Engineer: The target is a bacterial N-carbamoyl-L-amino acid amidohydrolase.

Target sequence: MSKNQKNPYTENDNRLADVIAAIQVMGTYKFYKLDFSGWADRIEGKEDLGNYWKAIFEQHPEFFRLDSKQERASLVWRRNYQKLYDVDEETKISREAYKGLTDDQKKRISRTPLTNSDISTLINTAINLHGGELDHKKDSRWWISGAIGLAGVILGAAIKAYAA

Starting minibinder: DDEDELFKKFLDFLLDALEEESEFYIEEFEKSGSPNAFRMIEFFSDLTEMIEDMLEDNGSDDSFEEFFEELIDLFKEYFQ

A model of the two together, with the target as the first chain:
């Protein structure tokens, strides 16, 4: 998070409400990633407000990510679910099944919608950030446990790939 | 060709393992509100997308070396 950025939640009277609305819509809509006009339409029915929503997504990287081309946005927590959700069948498919799909069929594969628990947690997080109540402490060694876990995950995947 | 197949199998298994690991940190954040857990969730989110992009857009130069270079860059972004 940026140390020099003022709190956008307190500088904009509607910001908390907008972030909460985006969390709910972007977490539960069948497609996890849309362009900014698409999200503006889904969130409030005003597709001409794409630039308004783009600014919100850019100012709240704790919840939102833009793609590499800066054309589409998604909810960060939803990307932790693999892109294996068939929007038409409303079910998760295997990666083997996904690999067998055509490019057009792959356009209909999204990420599993967030659970009610996930959504509530994100909303509570946004409320806490608005109130300035989240702990911003940064332990200089906090990454060591994460790095060890990551190394274990990588090693395990390498072993499975070699054995298979 | 065999190295490409091994690399893609590696990325496949890594995606499964990352999803499980991110669920662990989500649970930790729900219990404790830990800022460290929240940052790990965000890191895994970006890493998952990076890996999926490599699997979809793997034309010519995707390799273990490129993966680890990008992984290190992403790690530095979150931990520096």
């Amino acid at each position: 998070m940026s140390k020099n950025q003022k709190n956008p939640y307190t500088e904009n009277d509607n910001r908390l409400a907008d972030v909460i609305a985006a969390i709910q819509v972007m977490g539960t809509y069948k497609f996890y990633k849309l362009d900014f006009s698409g999200w503006a339409d889904r969130i409030e029915g005003k597709e001409d407000l794409g630039n308004y929503w783009k600014a919100i997504f850019e100012q709240h990287p704790e919840f939102f990510r833009l793609d590499s081309k800066q054309e589409r946005a998604s909810l960060v927590w939803r990307r932790n679910y693999q892109k294996l959700y068939d929007v038409d069948e409303e079910t998760k498919i295997s990666r083997e099944a996904y690999k067998g799909l055509t490019d057009d069929q792959k356009k209909r594969i999204s990420r599993t919608p967030l659970t009610n628990s996930d959504i509530s947690t994100l909303i509570n997080t946004a409320i806490n950030l608005h109130g300035g109540e989240l702990d911003h402490k940064k332990d200089s060694r906090w990454w060591i446990s994460g790095a060890i876990g990551l190394a274990g995950v990588i090693l395990g995947a390498a072993i499975k790939a070699y054995a298979a | 060709d065999d190295e490409d197949e091994l690399f893609k199998k590696f990325l496949d298994f890594l995606l499964d393992a990352l999803e499980e690991e991110s669920e662990f940190y989500i649970e930790e954040f729900e219990k404790s509100g830990s800022p460290n857990a929240f940052r790990m969730i965000e890191f895994f989110s970006d890493l998952t997308e990076m890996i999926e992009d490599m699997l979809e857009d793997n034309g010519s130069d995707d390799s273990f070396e490129e993966f680890f270079e990008e992984l290190i860059d992403l790690f530095k972004e979150y931990f520096q």

Analyst: Every structure and outcome here is a computed prediction, untested by experiment.

Engineer: What does Ser45Ala, in the binder's second helix, do?

Analyst: Predicted binding is about the same. Serine hydrogen-bonds to the target's Val76, Arg79 and Asn80, while alanine only rests against Val76 and Arg79. Those bonds seem dispensable, and the starting design remains the incumbent.

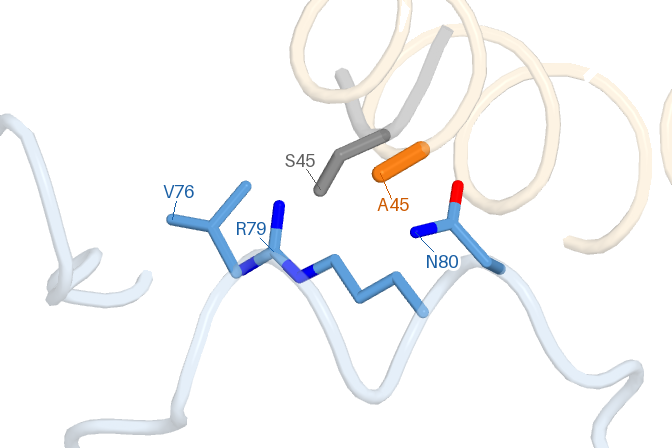
Ser45Ala beside the target's Val76, Arg79 and Asn80, with the old side chain gray, the new one orange and target residues blue. In every panel, a dashed line is a polar contact in that particular model; a bond that most other predictions lack is treated as absent in the text.

Engineer: And Ile41Asp with Phe44Tyr, in the same helix?

Analyst: That variant is expected to be a weaker binder. Ile41 packs against the target's Trp77, whereas aspartate hydrogen-bonds to Trp77 and Asn80. Either aromatic at binder position 44 only grazes the target. Trading a hydrophobic contact for a charge that must shed water may be the cost, though the edits aren't separated.

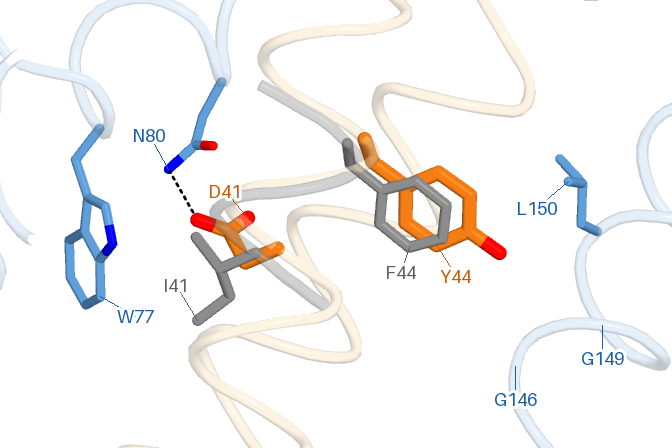
Ile41Asp and Phe44Tyr with the target's Trp77, Asn80, Gly146, Gly149 and Leu150.

Engineer: How about Leu15Phe in the first helix, plus Glu42Phe in the second?

Analyst: Predicted binding is much weaker. Binder position 15 keeps the target's Arg95 but loses Gln82. Phe42 reaches beyond the target's Val76 to Pro61, Glu62 and Arg65, yet the binder's Glu19, Glu30 and Glu52 each lose a hydrogen bond. One or both rigid rings may shift the fit.

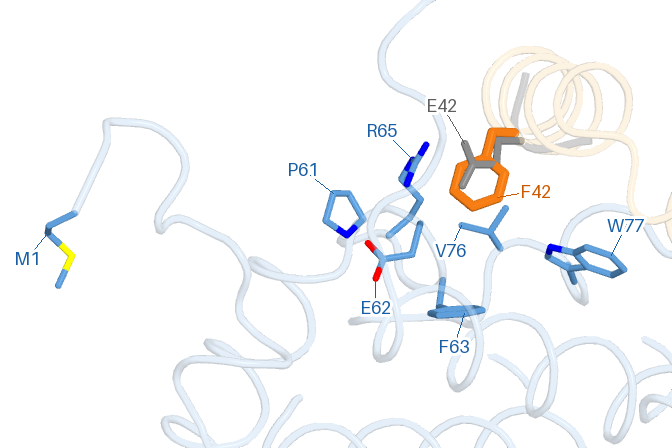
Glu42Phe among the target's Pro61, Glu62, Arg65 and Val76.

Engineer: What about Tyr25Asn, in the first helix?

Analyst: It is less likely to bind, by the model. Tyrosine merely brushes the target's Ser145 and Gly146, and asparagine makes no lasting contact. So small a loss hardly explains the result, though the ring might support the binder's own packing.

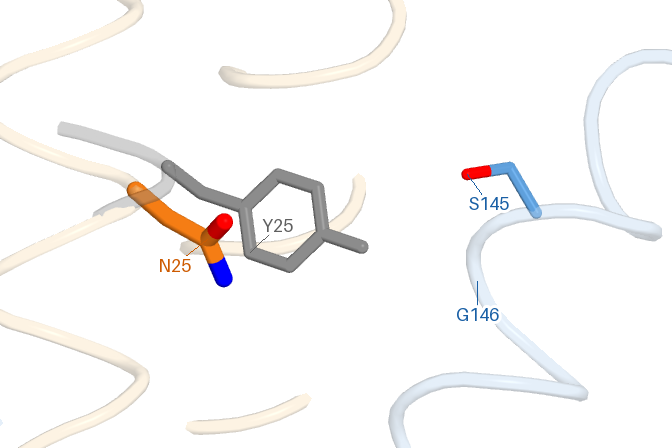
Tyr25Asn near the target's Ser145 and Gly146.

Engineer: Suppose we combine Glu19Pro and Pro35Ala.

Analyst: The result is expected to be a weaker binder. Glu19 lies against the target's Tyr81, hydrogen-bonds to Gln82 and forms a salt bridge with Lys92. Proline only touches Gln82 and may distort the first helix. Binder position 35 skims the target's Asp135 either way, making Pro19 the likelier cause.

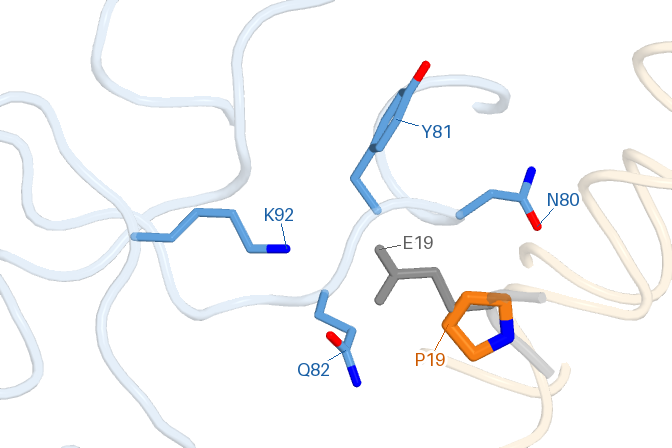
Glu19Pro with the target's Tyr81, Gln82 and Lys92.

Engineer: And Asp46Ala with Glu52Asp, along the second helix?

Analyst: By the model, this variant is far less likely to bind. Alanine forfeits Asp46's salt bridges to the target's Arg65 and Arg79. The shorter Asp52 still pairs with the target's Arg111 but loses the hydrogen bond to Lys83's backbone. This basic patch probably needs both charge and reach, though neither edit is tried alone.

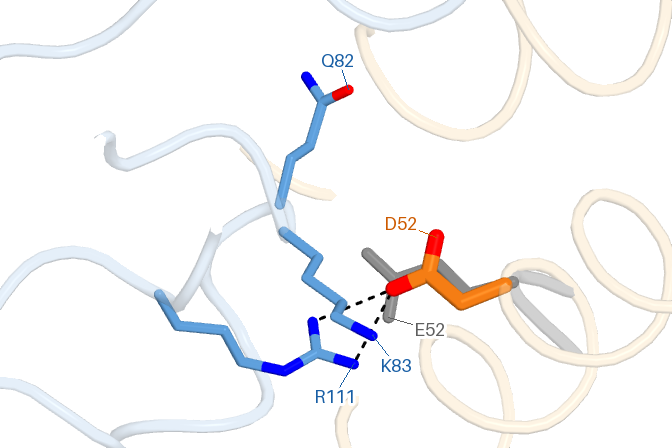
Glu52Asp beside the target's Gln82, Lys83 and Arg111.

Engineer: What happens with Asp12Glu and Leu47Ile?

Analyst: Predicted binding hardly moves, so the incumbent stays. In the first helix, Glu12 keeps the salt bridge to the target's Lys99 and still touches Arg95, without the second bridge there. Both residues at binder position 47 only graze the target's Leu150.

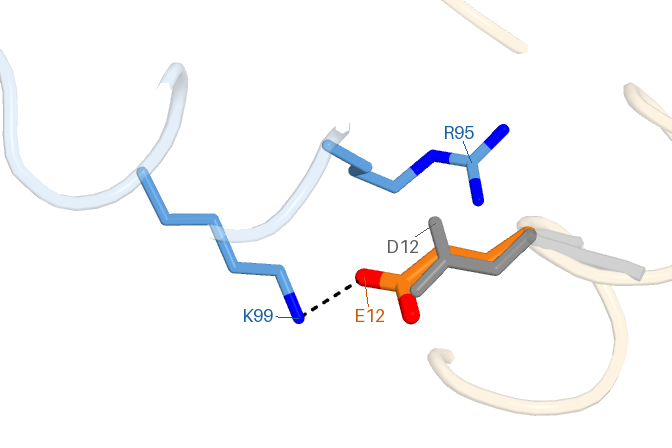
Asp12Glu with the target's Arg95 and Lys99.

Engineer: And Gln80Asn, at the binder's C-terminus?

Analyst: It is about as likely to bind, by the model, and isn't kept. Neither amide makes a stable contact with the target.

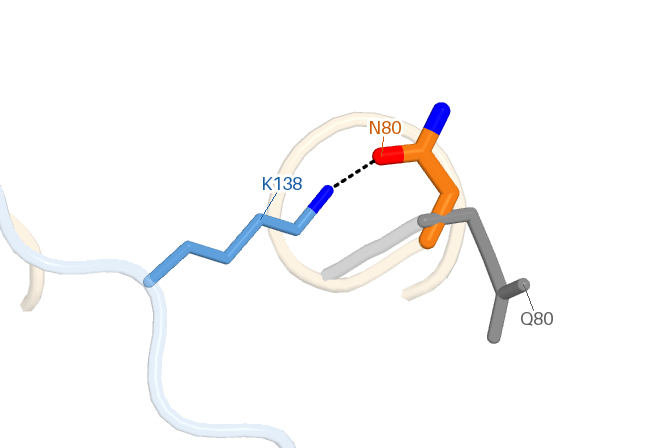
Gln80Asn shown with the target's Lys138.

Engineer: How does Glu30Lys, late in the first helix, fare?

Analyst: Predicted binding is stronger, and this becomes the incumbent. Glutamate sits close to the target's Asp118, two negative charges together. Lysine forms a salt bridge with Asp118 while keeping the hydrogen bond to Ser117 and the contact with Thr121. Turning repulsion into attraction plausibly explains the gain.

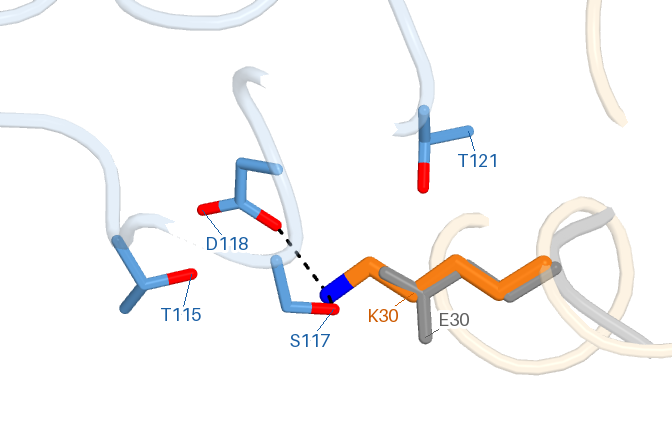
Glu30Lys beside the target's Ser117, Asp118 and Thr121.

Engineer: On that incumbent, what does Ile41Leu do?

Analyst: It is expected to be an equally good binder, so isoleucine stays. Both pack against the target's Trp77 and keep a backbone hydrogen bond with Asn80. Hydrophobic character seems to matter more than branching.

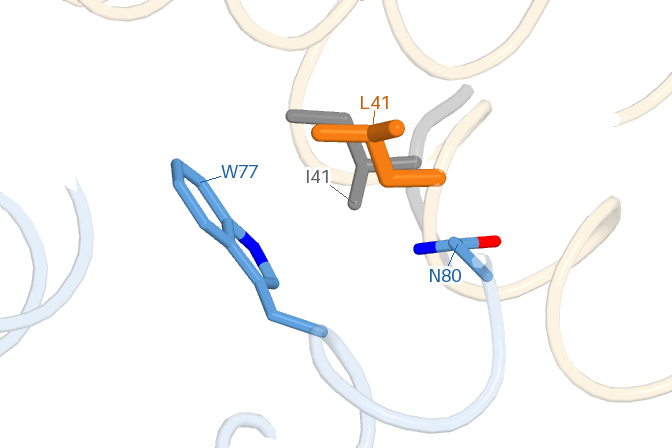
Ile41Leu with the target's Trp77 and Asn80.

Engineer: What about Met40Leu with Ser45Gln, both in the second helix?

Analyst: The pair is less likely to bind, by the model. Leucine meets the target's Gly146 as methionine does. Glutamine spreads over the target's Val76, Trp77, Arg79 and Asn80 but loses serine's hydrogen bonds to Val76 and Arg79, and the binder's Lys30 packs less closely. Since alanine is tolerated at 45, crowding is a likelier explanation than lost bonds.

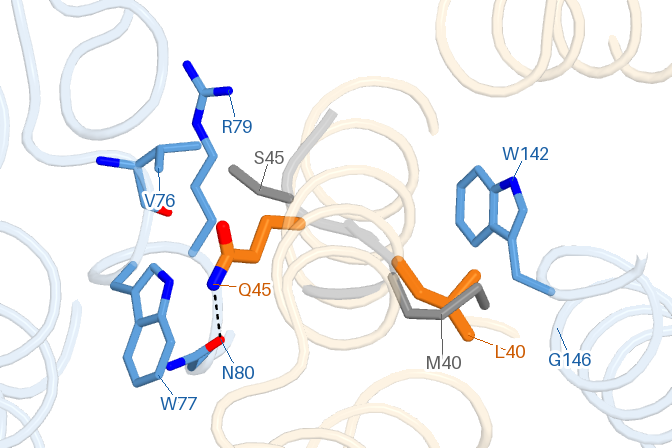
Ser45Gln and Met40Leu with the target's Val76, Trp77, Arg79, Asn80 and Gly146.

Engineer: And Gly33Gln, in the loop after the first helix, with Glu42Met?

Analyst: This variant is expected to be a stronger binder, and both edits carry forward. Gln33 lightly touches the target's Thr125 and Asn128, where glycine has no steady contact. Met42 keeps the target's Val76 and adds Glu62. A neutral, flexible chain may suit that acidic neighbour better than glutamate and fit more easily than phenylalanine, but the credit can't be divided.

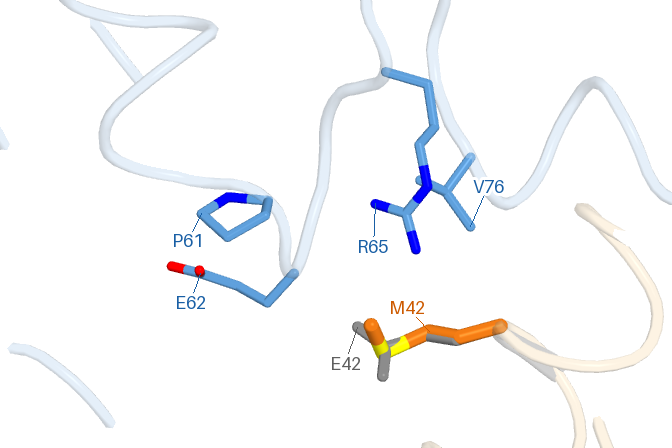
Glu42Met among the target's Pro61, Glu62, Arg65 and Val76.

Engineer: What of Gln33His, with Tyr78Gln in the third helix?

Analyst: Predicted binding is essentially unchanged, and the incumbent stands. His33 loses glutamine's faint contacts. Binder position 78 exchanges a hydrogen bond to the target's Arg65 for packing against Trp142. Neither original contact looks essential.

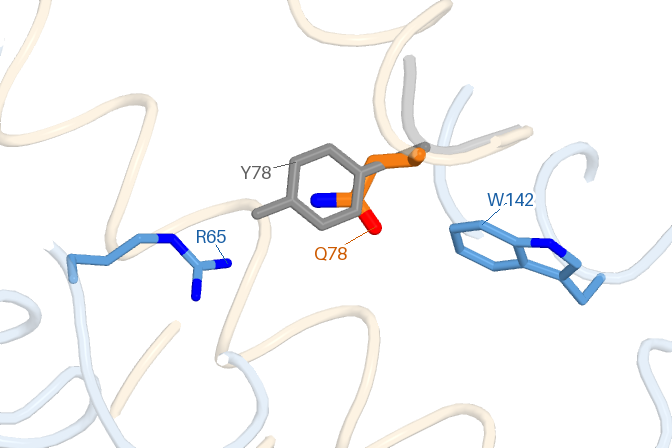
Tyr78Gln with the target's Arg65 and Trp142.

Engineer: How about Ile26Lys in the first helix and Asn36His in the second?

Analyst: Together they make the design more likely to bind, by the model, giving a new incumbent. Lys26 retains isoleucine's packing against the target's Trp77, hydrogen-bonds to its backbone and reaches Asn80. Binder position 36 leaves the target's Trp142 to hydrogen-bond with Ser145. The binder's third helix also gains contacts with the target's Gly146, Leu150 and Ile154. Either edit could contribute.

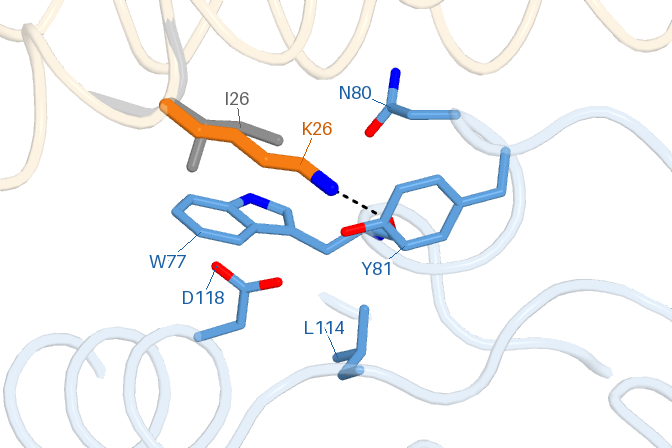
Ile26Lys beside the target's Trp77, Asn80 and Tyr81.

Engineer: And Leu18Ile with Lys26Ile, both in the first helix?

Analyst: Predicted binding is weaker, so neither is kept. Ile18 only grazes the target's Val153, which leucine packs against. Ile26 still meets the target's Trp77 but loses the backbone hydrogen bond and the Asn80 contact. That fits lysine being useful, although the change at 18 prevents a clean comparison.

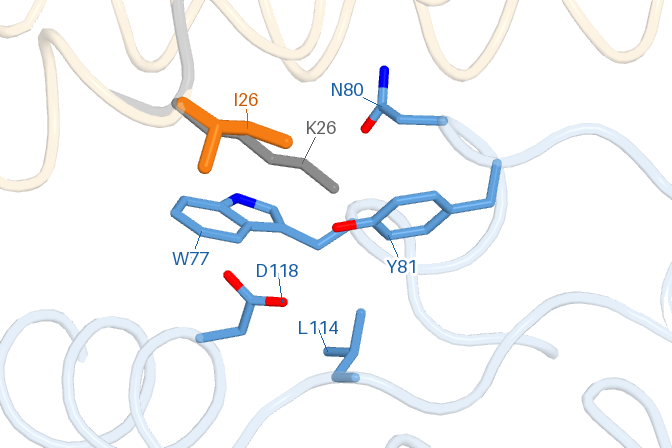
Lys26Ile with the target's Trp77, Asn80 and Tyr81.

Engineer: What do Arg39Val and Met40Leu do in the second helix?

Analyst: The design is about as likely to bind, by the model, so the incumbent holds. Valine takes over arginine's contact with the target's Trp142, and leucine keeps Gly146, though the binder's His36 lets go of Ser145. Leucine's tolerance here points toward Gln45 as the earlier problem.

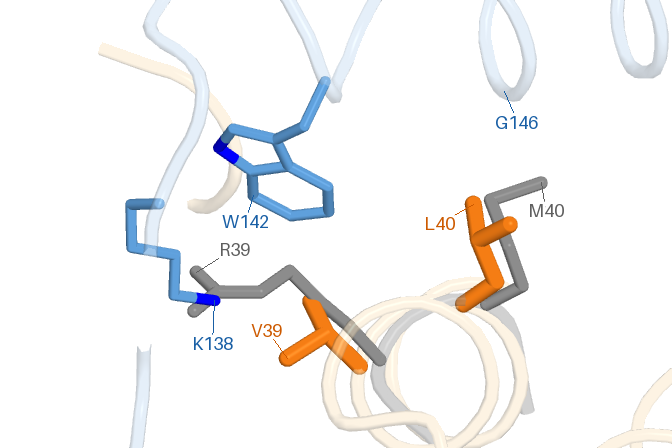
Arg39Val and Met40Leu near the target's Lys138, Trp142 and Gly146.

Engineer: Which design comes out best overall?

Analyst: The one carrying Ile26Lys, Glu30Lys, Gly33Gln, Asn36His and Glu42Met. Its predicted binding is much stronger than the starting design's, and its interface is modelled with confidence.

Final sequence: DDEDELFKKFLDFLLDALEEESEFYKEEFKKSQSPHAFRMIMFFSDLTEMIEDMLEDNGSDDSFEEFFEELIDLFKEYFQ

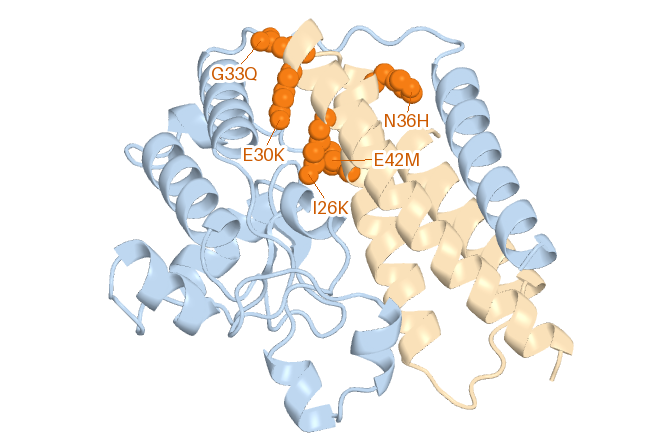
The final complex, with the target pale blue, the binder pale orange and the side chains that differ from the start as orange spheres.

Engineer: So what does this target want from a binder?

Analyst: The predictions favor charges matched to each patch. The clearest case is lysine at binder position 30, facing the target's Asp118. They also favor keeping the binder's Glu19 by the target's Gln82 and Lys92, and its Asp46 and Glu52 by the target's Arg65, Arg79 and Arg111.

Around the target's Trp77, they favor isoleucine or leucine at binder position 41 and probably lysine at 26. Beside the target's Val76, they favor a small residue at 45 and perhaps methionine at 42. The binder's Phe10, Phe13, Leu14 and Leu18 cover the target's hydrophobic helix from Val153 to Ala161, though only Leu18 is varied. Tyr25 on the binder also seems worth keeping.

Avoid an acid at binder position 30. With less certainty, since these edits come in pairs, avoid aspartate at 41, proline at 19, phenylalanine at 15 or 42, glutamine at 45, and removing or shortening the acids at 46 and 52.